# Mutating a minibinder against a Ficleduovirus tail fiber protein

Our target was the tail fiber protein from Ficleduovirus.

Target sequence: MNTFGINATQRSATNNQSTVDYSVESLFLFGNRYQTATFKNNTGAKATFKSGFLVLRDTTTPANVIPAIAGETLANVIGVLKLNNEATLVNNGATLANYCISGDIDVNLLQLPDTVTLDTVVGTTGKCLRDFLTDLGFVLKNVTENSNFDN

Starting binder: SLIIFKKLSKEKLKKLLKFFQEKEKKAEKNGDEAGEAAANYGVNFIENLIDNNFEFDDEKQTDALYDFFKKTLKDPEEYEKFMKEIEEAIQ

Structure prediction before any mutation:
Amino acid sequence: MNTFGINATQRSATNNQSTVDYSVESLFLFGNRYQTATFKNNTGAKATFKSGFLVLRDTTTPANVIPAIAGETLANVIGVLKLNNEATLVNNGATLANYCISGDIDVNLLQLPDTVTLDTVVGTTGKCLRDFLTDLGFVLKNVTENSNFDN
Amino acid sequence: SLIIFKKLSKEKLKKLLKFFQEKEKKAEKNGDEAGEAAANYGVNFIENLIDNNFEFDDEKQTDALYDFFKKTLKDPEEYEKFMKEIEEAIQ
């Protein structure tokens, strides 16, 4: 007699597609701290930005943050862009934005430049991007689509 | 030059948004990249304010906006004209 068959079915039903649909799959998972700055598109062309881009301080105009691109700018990264909505910015256009400076992040939702991975060596630092971000204060998580993580 | 954006009425914010949108469009049409970039931030700044996307510290965010305009336009006369137009747009 399968007296707990209902319990197994009930757990399966509660873990159905609707449960997965309501899980918080966000880049910023836990304990995240943010700062606010002007985010400027200095890439030379109109571009669309969303949460997950790496940002660095614009040393020419230190009130601003700018997107990191592949190569030498990775060593200057200070955080991860947080936008409520995607932003399409003309060249040298800008928006007010948050950027995350620490806390748990889902690496699968980072918007890394082409050719950049977490194993990419950051400039001349001798560190891969993974270790570089960890030293900044991020906790890098790898959240799968059917993950058992809830936090 | 001392606009307190968060104390503007919703009607005045919408007038200012329209002003920046029209400036951006005109600057794009005329190839005025500096004017386009300044107006673009103006649009985004006012939209964020209307949508309550940030806790605005009027002094900090206003200073950042004006610094952006000043550095983007570069020409002091163009900056002063732009600031005057902003003030006029909310009358």
């Amino acid at each position: 007699m399968n007296t707990f068959g209902i319990n197994a079915t009930q757990r399966s039903a509660t873990n159905n597609q609707s449960t997965v649909d309501y899980s918080v799959e966000s880049l910023f998972l836990f304990g995240n701290r943010y700062q606010t700055a002007t985010f400027k598109n200095n890439t030379g062309a109109k571009a669309t930005f969303k949460s997950g881009f790496l940002v660095l301080r614009d040393t020419t105009t230190p009130a601003n943050v700018i997107p990191a691109i592949a190569g030498e700018t990775l060593a200057n990264v200070i955080g991860v862009l947080k936008l409520n909505n995607e932003a399409t910015l003309v060249n040298n256009g800008a928006t007010l934005a948050n950027y995350c400076i620490s806390g748990d992040i889902d690496v699968n939702l980072l918007q890394l430049p082409d050719t950049v991975t977490l194993d990419t060596v950051v400039g001349t630092t001798g560190k891969c991007l993974r270790d570089f971000l960890t030293d900044l204060g991020f906790v890098l998580k790898n959240v799968t689509e059917n993950s058992n993580f809830d936090n | 030059s001392l606009i307190i954006f968060k104390k503007l009425s919703k009607e005045k914010l919408k007038k200012l948004l329209k002003f920046f949108q029209e400036k951006e469009k005109k600057a794009e049409k005329n190839g005025d990249e500096a004017g386009e970039a300044a107006a673009n931030y103006g649009v985004n700044f006012i939209e964020n304010l209307i949508d309550n996307n940030f806790e605005f510290d009027d002094e900090k965010q206003t200073d950042a906006l004006y610094d952006f305009f000043k550095k983007t336009l570069k020409d002091p006369e163009e900056y002063e004209k732009f600031m005057k137009e902003i003030e006029e747009a909310i009358q």

Every structure and binding effect you will meet here came from computational prediction, not laboratory measurement.

## 1. Position 5

We began with F to Y at position 5, a binder loop residue without lasting target contact. The result was predicted to bind as tightly as the parent sequence, meaning our best design so far. Tyrosine's hydroxyl found no partner, and we kept F5.

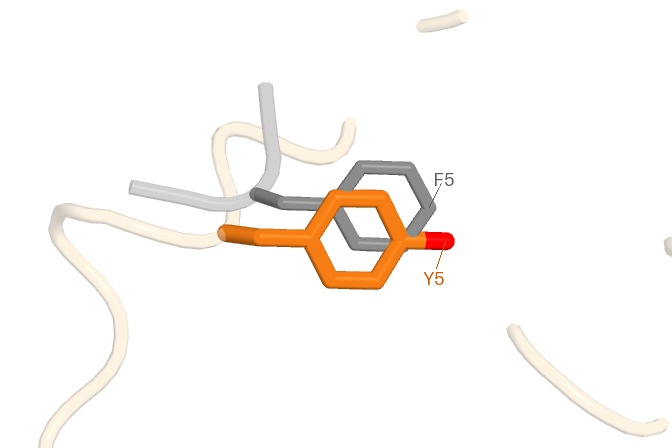
F to Y at position 5, with no target residue near enough to draw; close-ups show old side chains gray, new ones orange and target residues blue. These views use one predicted model apiece and draw its polar contacts as dashes; the text follows the consensus of the predictions, so the two can differ.

## 2. Position 61

Next came Q to H at position 61, where helix 3 rested against target L96. According to the prediction, the binder held the target better, so we carried H61 forward. The contact stayed the same, leaving the gain unexplained.

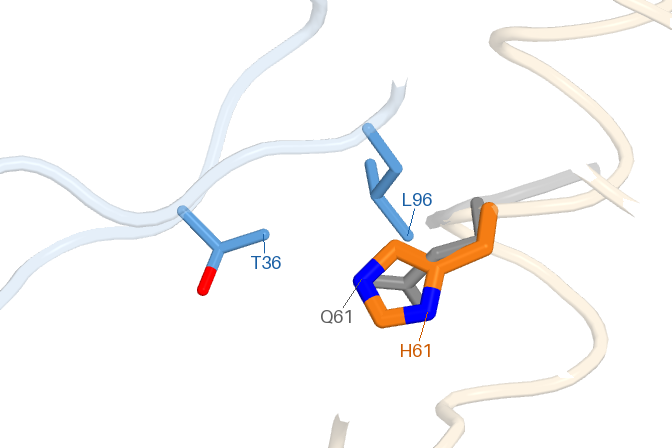
Q to H at position 61, beside target T36 and L96.

## 3. Positions 54 and 68

This step paired F to G at position 54 with F to Y at position 68. The binder's loop residue F54 had covered target T36, L96, A97 and N98, while F68, in helix 3, met target A94. On a quick computed look, the pair seemed to hurt binding badly, and we dropped it.

G54 lost its contacts. Y68 kept target A94 and hydrogen-bonded to the target's N92 backbone. Elsewhere, binder D51 gained a hydrogen bond, while binder N40 and N53 lost theirs. Either mutation could have been responsible.

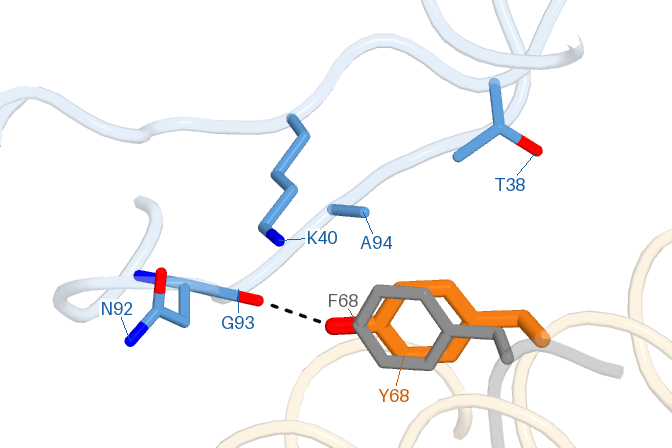
F to Y at position 68, near target T38, N92 and A94.

## 4. Position 14

With K to E at position 14, a helix 1 residue lacking steady target contact, the complex was expected to form as readily as before. Glutamate engaged nothing either, probably why reversing the charge mattered little. We kept K14.

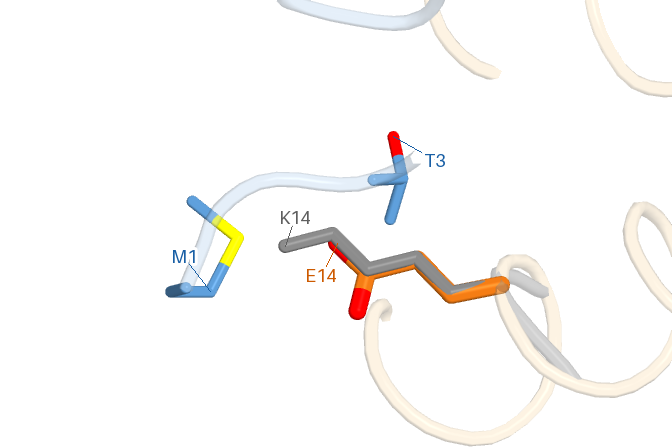
K to E at position 14, with target M1 and T3 and the old binder overlaid on the new pose.

## 5. Position 54

What about F to K at position 54, the ring covering target T36 and L96 through N98? The model suggested that affinity stayed where it was, and we kept F54.

Lysine made no stable contact, and binder N48 lost its hydrogen bond to target T95. However, binder E55 hydrogen-bonded to target N98, and binder F56 reached target T36 and A97. Together, these neighbours may have compensated.

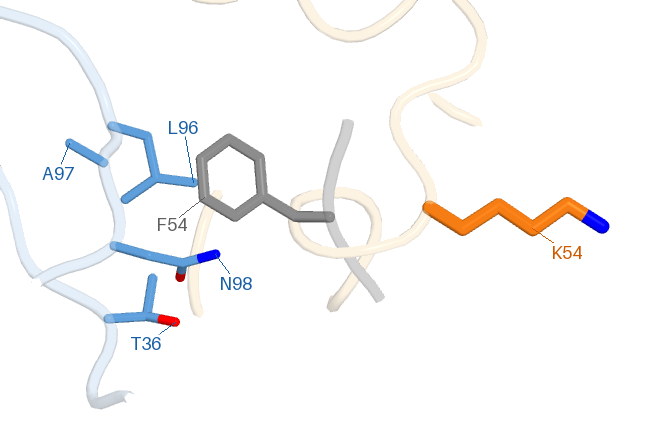
F to K at position 54, with target T36, L96, A97 and N98.

## 6. Position 61

We then tried H to K at position 61, against target L96. This binder matched the parent sequence in predicted binding, so H61 stayed. Lysine still met the leucine, presumably through its hydrocarbon stem.

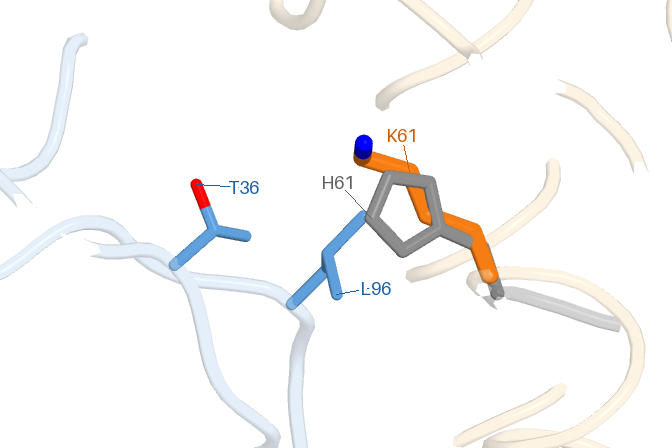
H to K at position 61, beside target T36 and L96.

## 7. Positions 56 and 68

Here we evaluated F to M at position 56, a loop residue against target L96, and F to V at position 68, against target A94. The prediction was a far looser binder, which we discarded. It could not be placed reliably. Valine may have been too short to replace the ring, but the mutations were not separated.

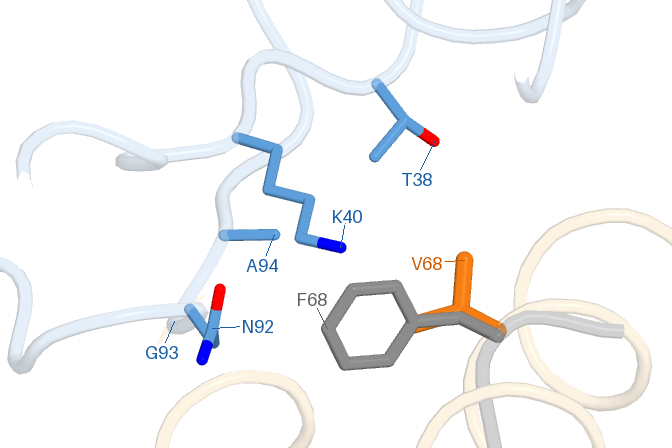
F to V at position 68, overlaid on the earlier pose near target T38 and A94.

## 8. Positions 54 and 61

Next were F to Q at position 54, on the target's T36 and L96 through N98, and H to M at position 61, on its L96. According to the prediction, the binder held on less well, and we dropped both.

Q54 only grazed target K82 through N84 and N98, while M61 kept target L96. Binder F56 again reached target T36 and A97, so that shift alone apparently could not guarantee compensation.

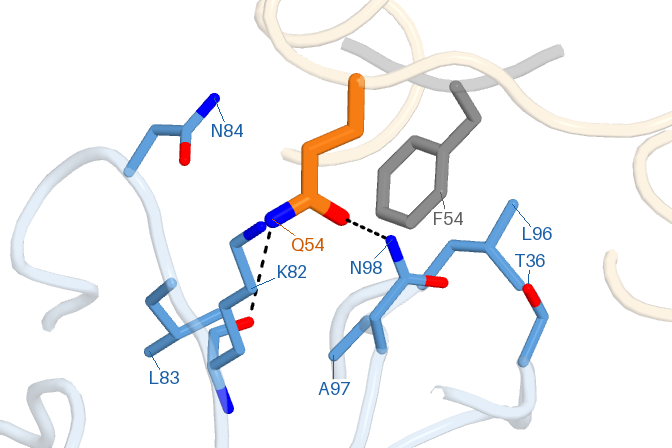
F to Q at position 54, among target T36, N84, L96 and N98.

## 9. Position 56

Now take F to A at position 56, removing a loop ring that leaned on target L96. In the calculation this seemed to help binding, and A56 joined the parent sequence.

Notice that alanine made no lasting target contact. Perhaps the ring had crowded its neighbours around the leucine, though the contacts alone could not explain the gain.

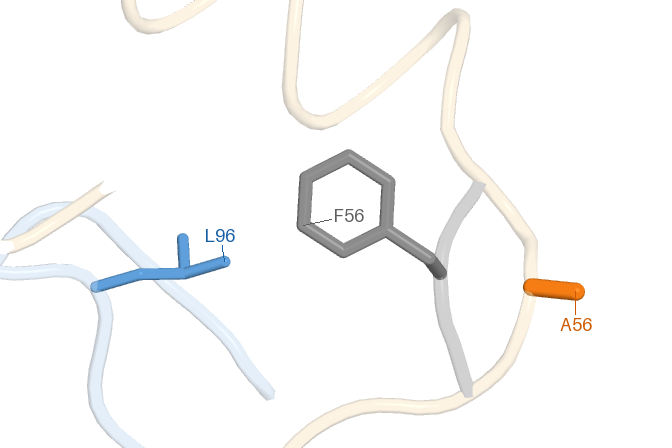
F to A at position 56, beside target L96.

## 10. Position 41

We turned to Y to D at position 41, in helix 2. The tyrosine had hydrogen-bonded to target T38 and packed against target T38, A94, T95 and L96. The mutant complex was predicted to form far less readily, so Y41 stayed.

No trustworthy pose emerged. A short, charged side chain probably could not cover this uncharged patch, and would be costly to bury.

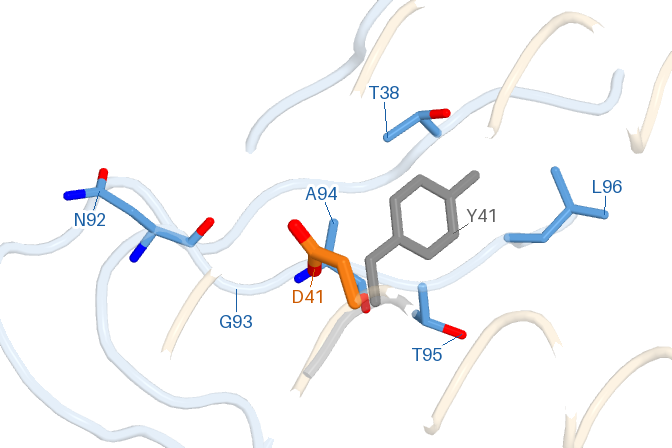
Y to D at position 41, overlaid on the earlier pose near target T38 and A94 through L96.

## 11. Positions 36 and 44

This step combined E to K at position 36 and N to F at position 44, both in helix 2. E36 had rested on target V90; N44 had touched target T95 and hydrogen-bonded to the target's A94 backbone. The model suggested much lower affinity, and we rejected the pair.

The binding geometry became uncertain. Phenylalanine's side chain cannot make that hydrogen bond, although the charge reversal may also have contributed.

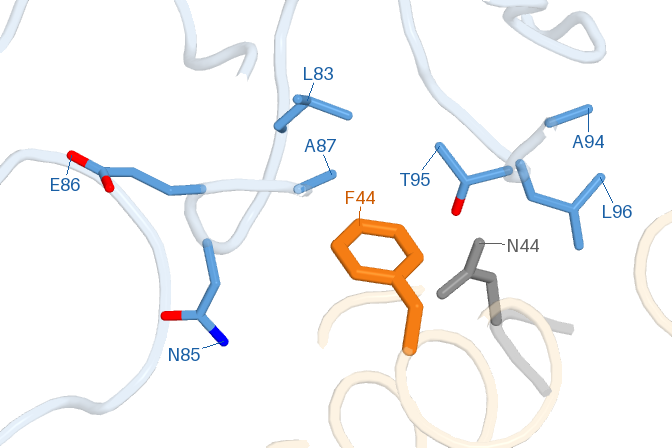
N to F at position 44, near target N85, A94 and T95.

## 12. Positions 54 and 68

We tried F to T at position 54, against target T36 and L96 through N98, with F to P at position 68, then against target K40 and A94. This binder fell far short of the parent sequence in predicted binding and was discarded.

Its placement was unreliable. Two rings had gone, and proline may also have disrupted helix 3.

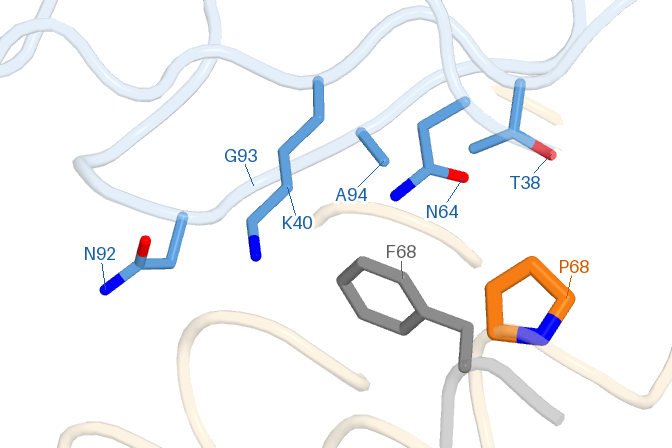
F to P at position 68, near target T38, K40 and A94.

## 13. Positions 24 and 36

Next we evaluated E to K at position 24, which brushed target V90 from helix 1, and E to D at position 36, which packed against it. The predicted binder was much looser, so neither was kept.

Both contacts survived, while binder N48 lost its hydrogen bond to target T95. That bond had also vanished in step 5 without a net penalty, so the contacts explained little.

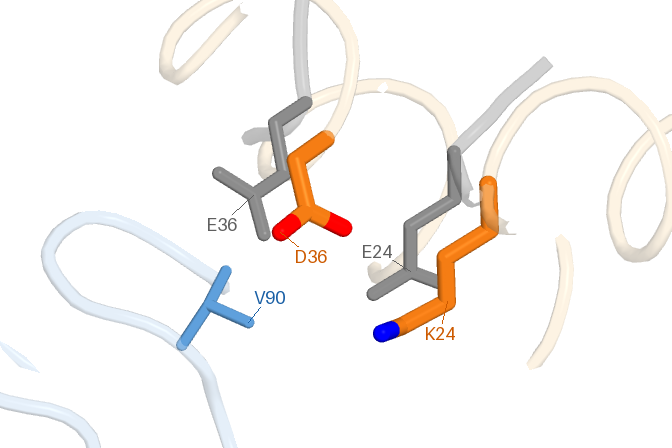
E to K at position 24 and E to D at position 36, beside target V90.

## 14. Position 71

Consider K to E at position 71, where helix 3 skimmed target T61. According to the prediction, the grip was no better or worse, and K71 stayed. Glutamate's contact was equally faint, suggesting a peripheral position.

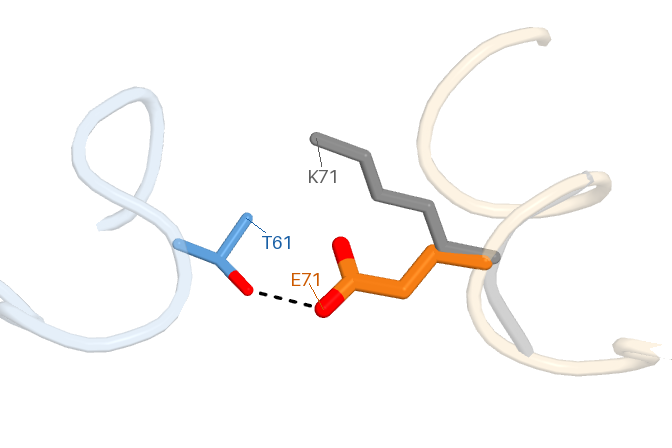
K to E at position 71, beside target T61.

## 15. Position 61

Then came H to Q at position 61, restoring the original residue against target L96, now with A56 present. The computed binding seemed to suffer, so we retained H61. Glutamine still touched the leucine; as in step 2, the contacts did not explain the preference.

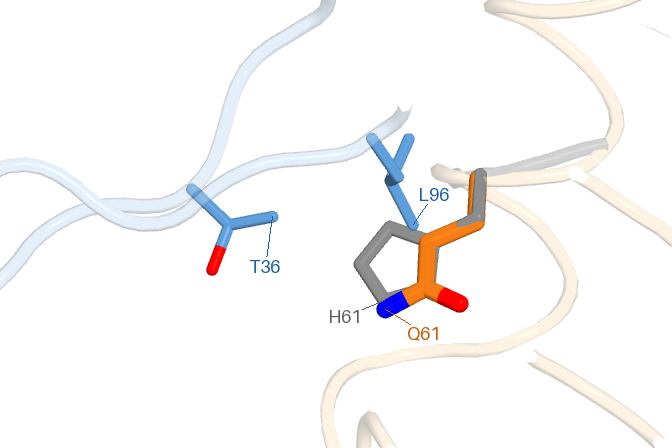
H to Q at position 61, beside target T36 and L96.

## 16. Position 71

With K to Y at position 71, at the fringe by target T61, the complex was expected to form about as readily, and we kept lysine. Tyrosine found no steady partner, again suggesting a peripheral site. Binder N48 lost a hydrogen bond to the target's L96 backbone, at no evident cost.

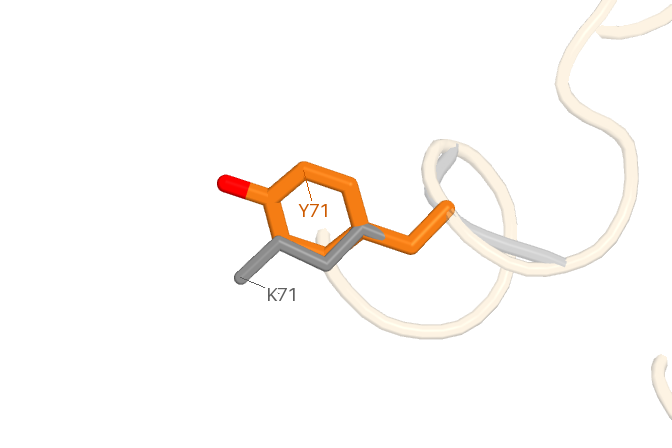
K to Y at position 71, with the old binder overlaid on the new pose and no target residue near enough to draw.

## 17. Positions 40 and 64

This step joined N to Q at position 40 with A to L at position 64. In helix 2, N40 had touched target V90 and G93 and hydrogen-bonded to the target's A94 backbone. In helix 3, A64 had grazed target T38. The model suggested higher affinity, and we carried both forward.

Q40 hydrogen-bonded to the target backbone at T88 and V90 and packed against target L89 and V90, while L64 met target A37. Binder A37 lost its contact, and binder N48 its hydrogen bonds. Longer side chains plausibly filled the interface better, but neither could claim the credit alone.

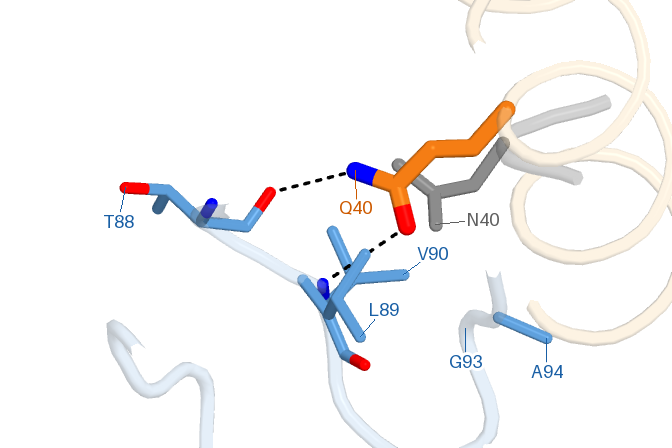
N to Q at position 40, with target T88, L89, V90 and A94.

## 18. Positions 45 and 54

We also paired F to N at position 45, in helix 2 against target L96, with F to Q at position 54, against target T36 and L96 through N98. This binder underperformed the parent sequence in the prediction, and we dropped both.

N45 still touched target L96 and hydrogen-bonded to its backbone and to target T95, but Q54 only brushed target T36 and L96. Binder A56, K60 and L64 gained contacts, while binder N53 lost its hydrogen bond to target N84. The gains probably could not repay losing two aromatic surfaces.

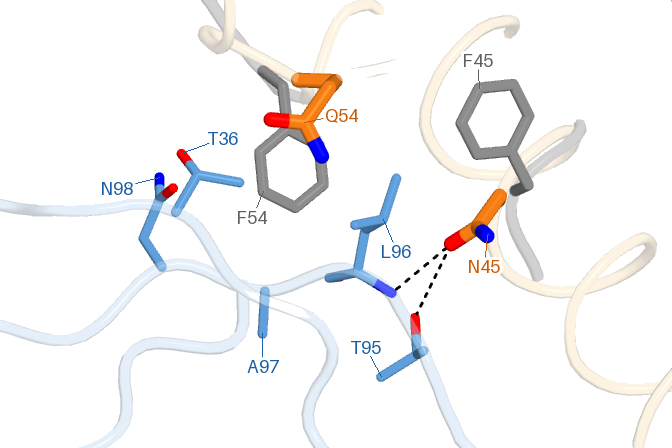
F to N at position 45 and F to Q at position 54, near target T36, T95 and L96.

## What this target wanted

Our best design came from step 17 and carried Q40, A56, H61 and L64. It was predicted to bind far better than the start, with a confidently modelled interface.

Final binder: SLIIFKKLSKEKLKKLLKFFQEKEKKAEKNGDEAGEAAAQYGVNFIENLIDNNFEADDEKHTDLLYDFFKKTLKDPEEYEKFMKEIEEAIQ

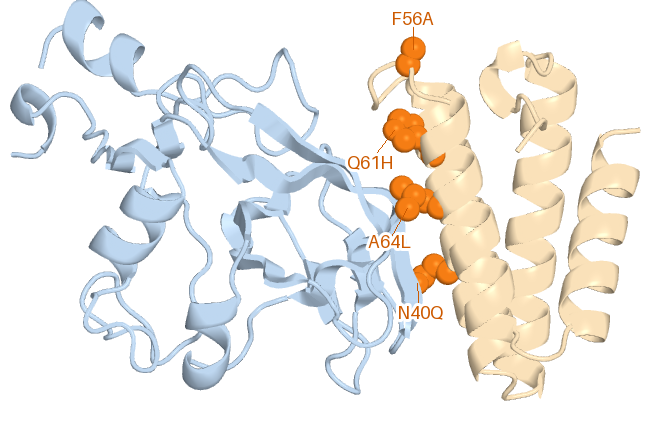
The final complex, with the target pale blue, the binder pale orange and changed side chains as orange spheres.

So what did the predictions favor? They favored aromatic and nonpolar cover over the target strands at T36 through T38 and A94 through N98, supplied by binder Y41, F45, F54, L64 and F68. Around it, binder Q40, N44 and K60 hydrogen-bonded to target backbone, binder N53 to target N84, and binder E36 rested on target V90. Near target L96, the binder did best with a small alanine at 56 and histidine at 61, where lysine had also been tolerated. Binder positions 5, 14 and 71 appeared forgiving.

The predictions argued against aspartate at binder position 41 and glutamine at 61. Every variant altering binder E36, N44 or F68 also fared much worse, though always alongside a second mutation. Binder F54 could give way to lysine while F56 was present, but every pair that replaced it lost ground.